Target, an excisionase family DNA binding protein from Pseudonocardiaceae: MSLEVLNNSIRDDRVEPEDEPCRTDLPRPIVLTVKEACQVLRISRWTLYDLIRARAIETITIGRSRRIPVSSVSKYIERRLAEDLQ

Starting nanobody (VHH): QVQLQESGGGTVQPGGSLKLSCSAAPEIASSINLMGWFRQAPGQEREFVAGILWILGLTYYADSVKGRFTISRDNAMNAVYLQMNSVKAEDTAVYYCAALRSFGGRLGPGGMDYWGQGTQVTVSS

A model of the two together, with the target as the first chain:
Amino acid sequence: MSLEVLNNSIRDDRVEPEDEPCRTDLPRPIVLTVKEACQVLRISRWTLYDLIRARAIETITIGRSRRIPVSSVSKYIERRLAEDLQ
Amino acid sequence: QVQLQESGGGTVQPGGSLKLSCSAAPEIASSINLMGWFRQAPGQEREFVAGILWILGLTYYADSVKGRFTISRDNAMNAVYLQMNSVKAEDTAVYYCAALRSFGGRLGPGGMDYWGQGTQVTVSS
Repeated sequence: MSLEVLNNSIRDDRVEPEDEPCRTDLPRPIVLTVKEACQVLRISRWTLYDLIRARAIETITIGRSRRIPVSSVSKYIERRLAEDLQ
Repeated sequence: QVQLQESGGGTVQPGGSLKLSCSAAPEIASSINLMGWFRQAPGQEREFVAGILWILGLTYYADSVKGRFTISRDNAMNAVYLQMNSVKAEDTAVYYCAALRSFGGRLGPGGMDYWGQGTQVTVSS
């Protein structure tokens, strides 16, 4: 449910009229909420905060809200994949 | 009982192309969050090759294969594919499909949850 807000198309149904593009022409979110990041990584909120405290995932603050850049998620994933080779 | 099944390995000439496939057994398919490929040449440690994140569709590649290999997926078949182009002798290895359910825990070594049995790719003139 909340991952729908990412607006990037995993598969995308593209059910809207022509104004819902098959390619995401509208800016897709480049940051995630805490809930969205948990859903993307399939981890608990507690695990996500542990990763943030360990500086494994960088975040930004907008007002009083924490946001997780998609780039930070990708960097963590790349690191995990490289370390799993060890 | 095989949870990940690779296919498509074989012998290919340098500069040629080969396509690997991996399918996930139905009983694990819904739990997968990332699926991809690792490889191991004789006497070498296993290394990451390419992966695809289910939810965002993001792809990841080792530097040694960027621009030459493309990972893709087929949700209907619970499968991922590795299109290997412009292959080199250094690509000779056993290629393993692997899958991960979640990205949790402390920063540090962690295993993939599922591994295939491997398929041999040999690049020879």

The site combined a hydrophobic helical surface (target V40, L41, I77, L81 and L85) with polar neighbours, including S74 and the loop residue R42. The nanobody's CDR1 hydrogen-bonded to target V40 and R42, CDR2 covered V40 and I77, and the framework met L81 and L85. In CDR3, binder F103 paired its backbone with that of target L41.

All structures and outcomes here were computed, and none rests on a binding measurement. Numbering is sequential along each chain, and each variant was compared with the baseline, the best design up to that point.

## Variant 1: CDR2 and CDR3

L56G+S102G+F103P+R106N ranked far worse, and no reliable pose emerged. In the baseline, binder L56 had rested on target V40, S102 on R42, and F103 on L41, Y76 and I77, while R106 had no lasting partner. Glycine removes a side chain and proline removes the backbone NH, so both packing and backbone pairing may have suffered, though no single swap could be blamed.

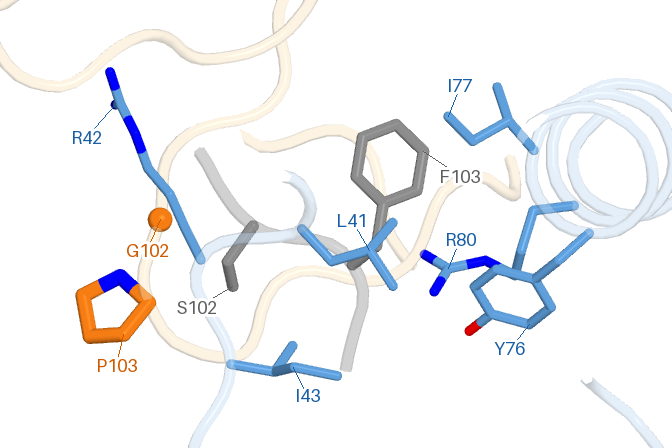
F103P and S102G laid onto the baseline pose near target L41, R42 and I77, with old side chains gray, new ones orange and target residues blue. Only one of the repeated predictions is pictured each time, with dashes for its possible hydrogen bonds; some don't hold up in repeat predictions, and the text doesn't count them.

## Variant 2: CDR1, CDR2 and CDR3

N33R+W54F+L100A+F103Y was a far poorer predicted binder and could not be placed with confidence. Binder W54 and L100 had contributed little direct contact, whereas N33 had hydrogen-bonded to the backbone of target V40 and leaned on R42. An arginine beside that positive target residue, or a new hydroxyl against hydrophobic L41 and I77, might have been costly.

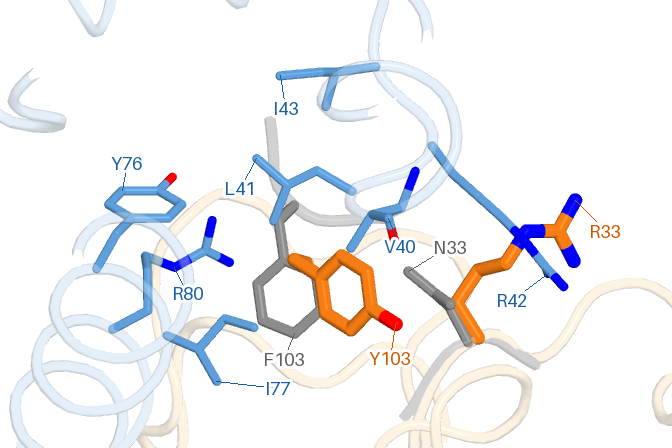
F103Y and N33R laid onto the baseline pose near target V40, L41, R42 and I77.

## Variant 3: position 31

S31F left predicted binding about the same and was not kept. This CDR1 position hydrogen-bonded to target R42 through its backbone, which either residue could supply. Elsewhere, binder F48 lost contact with target L85 at no evident cost.

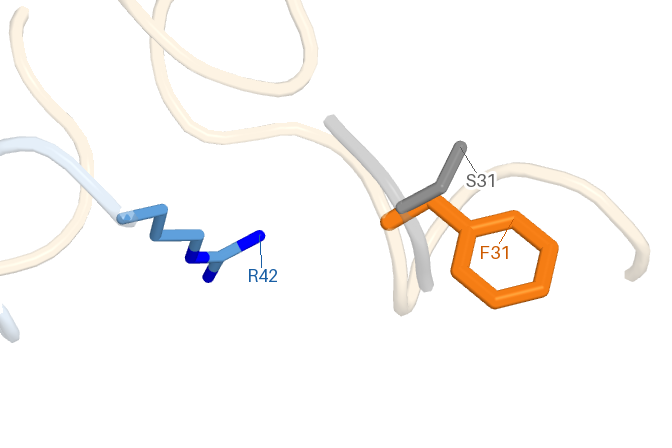
S31F beside target R42.

## Variant 4: position 107

The predicted effect of L107M was neutral, so leucine stayed. Neither side chain at this CDR3 position engaged the target consistently in this pose.

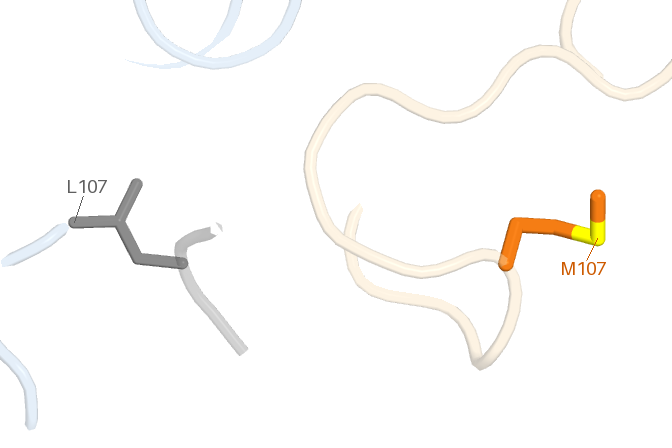
L107M, with the old binder laid onto the new pose and no target residue near enough to draw.

## Variant 5: position 60

With Y60R, predicted binding was far weaker and the pose became uncertain. The CDR2 tyrosine had hydrogen-bonded to target S74 and lain against S74, I77 and E78. Although arginine could in principle pair with E78, its flexible, charged chain was probably a poor substitute for the ring.

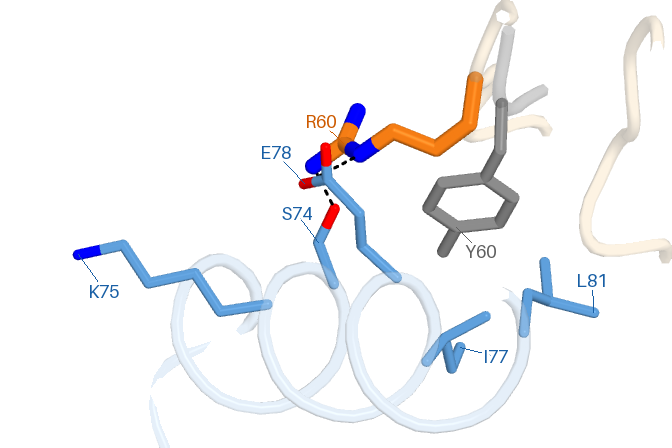
Y60R among target S74, K75, I77, E78 and L81.

## Variant 6: position 33

N33A ranked better and became the baseline. The CDR1 residue gave up its hydrogen bond to the backbone of target V40 but stayed against R42. The pose shifted, bringing binder L53 onto target V40 and letting binder S102 hydrogen-bond to the R42 backbone. The smaller side chain apparently allowed a fit worth more than the lost bond.

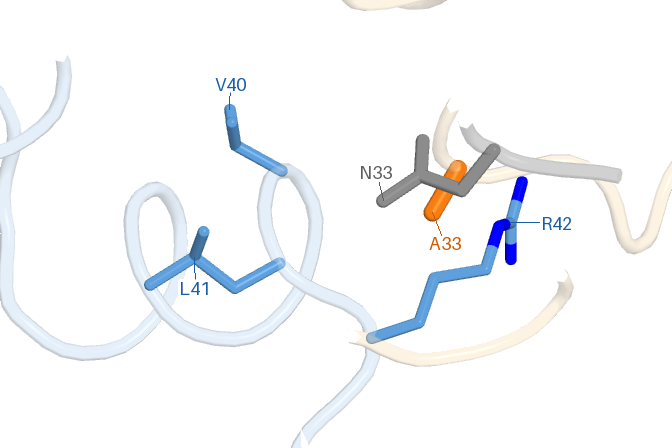
N33A beside target V40, L41 and R42.

## Variant 7: position 33

A33F was expected to hurt greatly. Where alanine had touched only target R42, the ring also reached L41 and I77, and binder L58 and F103 gained contacts too. However, binder L53 left target V40, and S102 lost both its bond and its packing with R42. Bulk here seemed to undo the fit that alanine had allowed, despite the new contacts.

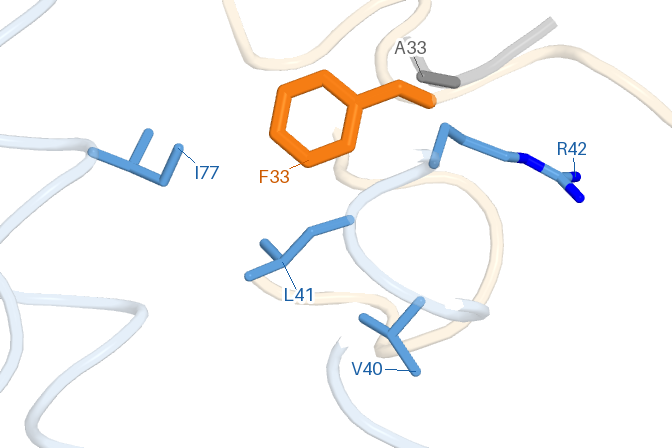
A33F among target V40, L41, R42 and I77.

## Variant 8: position 104

G104A was a better predicted binder and joined N33A in the baseline. Both residues only grazed target I43, so the contacts did not explain the gain. Alanine restricts the backbone more than glycine and may have steadied CDR3.

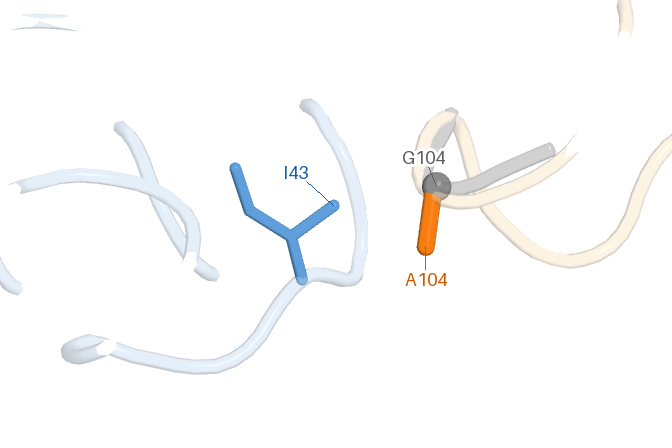
G104A beside target I43.

## Variant 9: CDR1 and CDR3

The predicted effect of A33S+F103T+L107T+G108N was negative. In the current baseline, binder L107 lay against target R80, L81 and D84, with a backbone hydrogen bond to D84; threonine merely brushed R80. Binder S33 still met target R42, although S102 no longer packed there, and position 108 remained marginal.

Binder T103 kept the earlier contacts and added hydrogen bonds to target L41 and Y76. Losing the leucine was thus a plausible cause, but this variant did not isolate it.

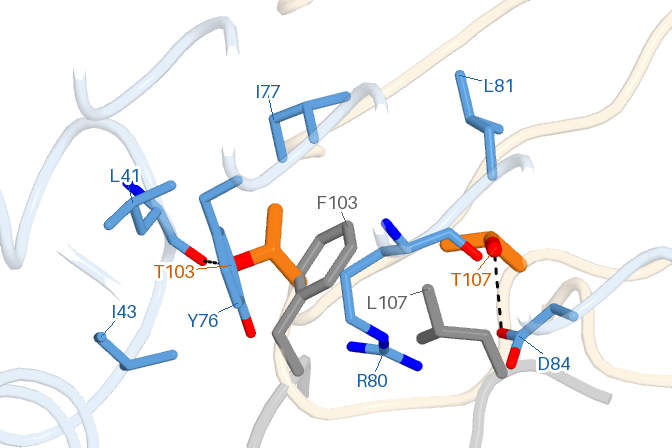
F103T and L107T with target L41, Y76, I77, R80, L81 and D84.

## Variant 10: CDR1, CDR2 and CDR3

L34Y+W54L+I55R+F103L gave stronger predicted binding, and all four swaps were carried forward. Binder L103 preserved the backbone bonds to target L41 and R80 and the packing against L41 and I77, so these needed no aromatic ring. Binder Y34 just reached target L81, position 54 still had no steady partner, and R55 kept target V40 but let go of Q39.

Elsewhere, binder L58 settled on target V70 and S74, and the R101 backbone bonded to R42, while binder I32, F38 and L53 lost contacts with target R42, L85 and V40, respectively. The gain could be credited only to the combination.

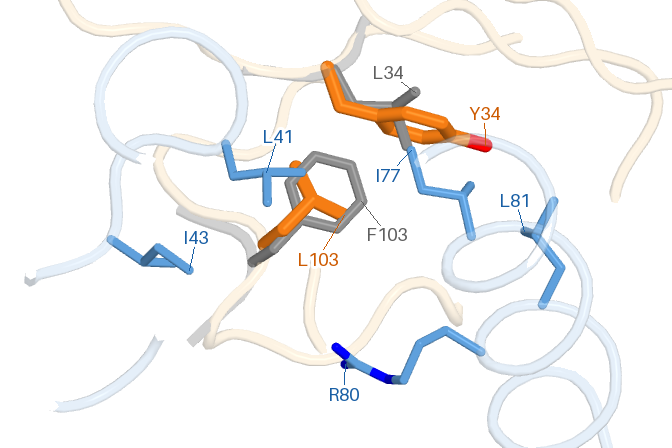
F103L and L34Y with target L41, I43, I77, R80 and L81.

## Variant 11: position 53

L53Y ranked far worse, leaving no dependable pose. The CDR2 leucine had sat against target L41 and I77, in the hydrophobic middle of the site. There was probably little room for a larger ring with a polar tip.

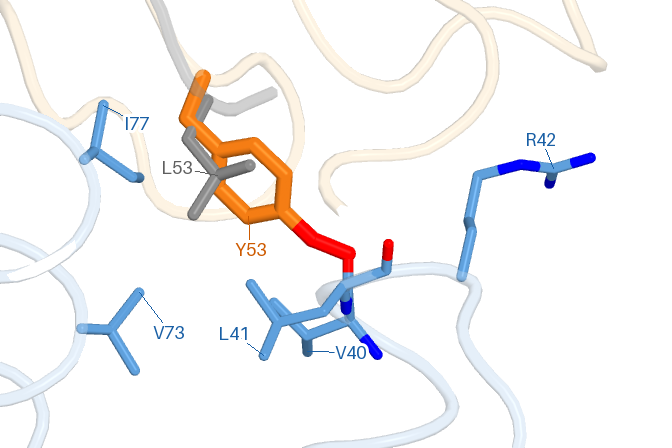
L53Y among target V40, L41, R42, V73 and I77.

## Variant 12: position 106

R106N ranked level with the baseline, which was retained. The CDR3 arginine had rested on target D84 and hydrogen-bonded to its backbone. Asparagine kept only the packing, suggesting that neither the bond nor the positive charge added much.

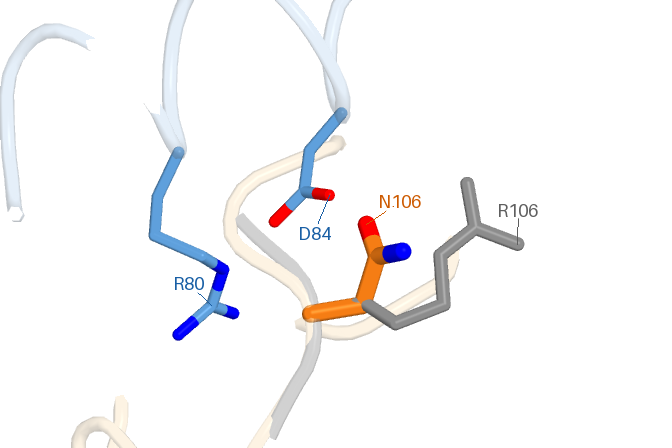
R106N beside target R80 and D84.

## Variant 13: position 107

L107Q was a poorer predicted binder. Leucine's packing against target R80, L81 and D84 and its backbone bond to D84 gave way to a glancing contact with R80. Binder L103 gained a backbone bond to target Y76, while R101 lost both its bond to R42 and its like-charge proximity. Polar glutamine probably covered this surface less well, echoing the threonine in variant 9.

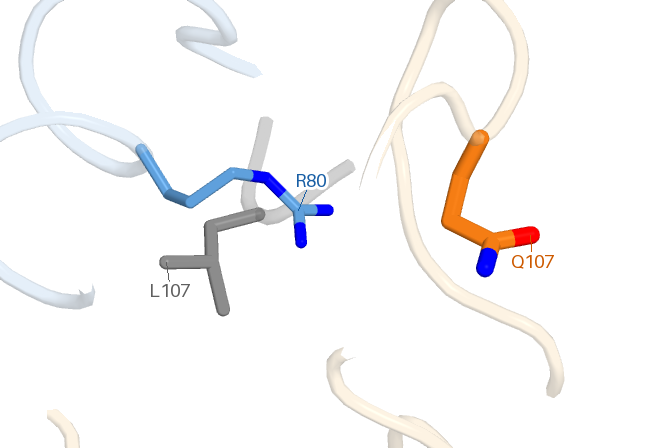
L107Q near target R80, with the old binder laid onto the new pose.

## Variant 14: position 106

R106Y was expected neither to help nor to hurt, and was not adopted. Tyrosine reproduced arginine's packing against target D84 and the bond to its backbone. With charged, amide and aromatic side chains faring alike, the position appeared tolerant.

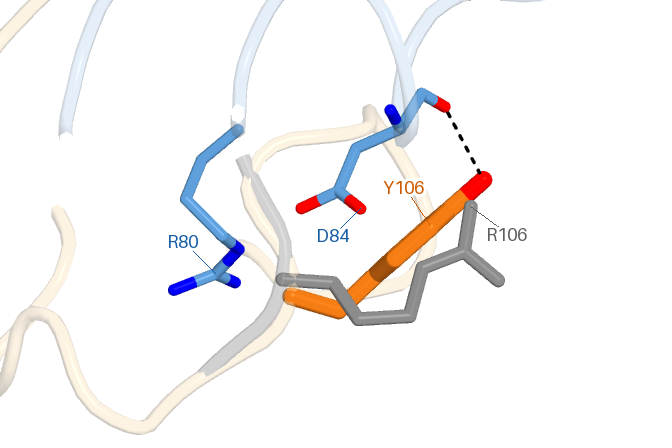
R106Y beside target R80 and D84.

## Variant 15: position 60

Y60W made no appreciable difference to predicted binding, so tyrosine remained. Tryptophan still covered target I77, E78 and L81, and it lay against S74 while hydrogen-bonding to that residue's backbone. Set beside Y60R, this suggested a preference for an aromatic ring that can donate a hydrogen bond.

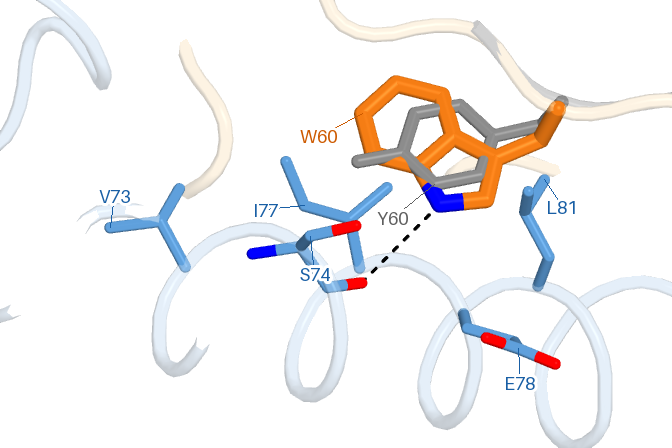
Y60W among target V73, S74, I77, E78 and L81.

## Variant 16: position 34

Y34R had a strongly negative predicted effect, and the nanobody could not be reliably positioned. The CDR1 tyrosine had only skimmed target L81, so lost contact hardly explained the drop. Since both leucine and tyrosine had been accommodated here, the likelier trouble was a charge near hydrophobic target I77 and L81.

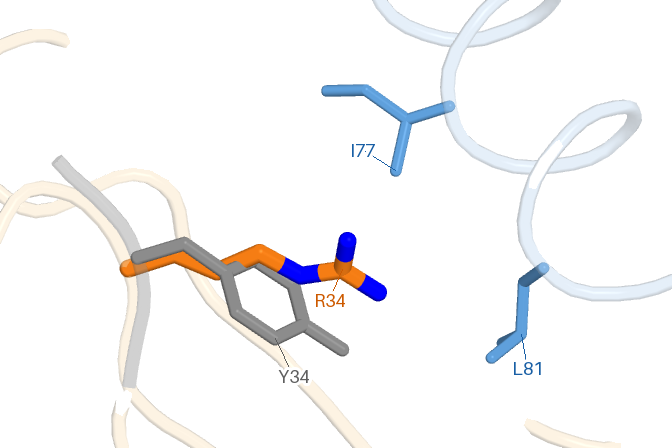
Y34R near target I77 and L81.

## The resulting design

The best design came from variant 10. It carried N33A+L34Y+W54L+I55R+F103L+G104A, had a confidently predicted interface and ranked far better than the start.

Its sequence: QVQLQESGGGTVQPGGSLKLSCSAAPEIASSIAYMGWFRQAPGQEREFVAGILLRLGLTYYADSVKGRFTISRDNAMNAVYLQMNSVKAEDTAVYYCAALRSLAGRLGPGGMDYWGQGTQVTVSS

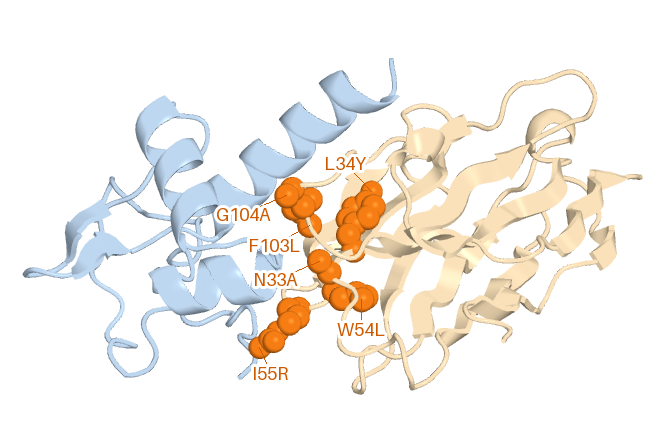
The whole final complex, with the target pale blue, the binder pale orange and side chains that differ from the start as orange spheres.

The predictions favored hydrophobic cover for the target's helical surface, secured by backbone hydrogen bonds from CDR3. Binder positions 53 and 103 covered target L41 and I77, with leucine suiting the former and leucine or phenylalanine the latter, while binder L56 and L58 extended the cover to target V70. Position 60 called for tyrosine or tryptophan beside target S74, and position 107, once engaged, favored leucine against target R80, L81 and D84. Alanine was the best residue tried at binder positions 33 and 104, whereas 31 and 106 tolerated quite different side chains.

The predictions disfavored large rings at binder positions 33 and 53, arginine at 34 and 60, and a polar side chain at 107. On this surface, a side chain's fit appeared to matter more than an added contact or hydrogen bond.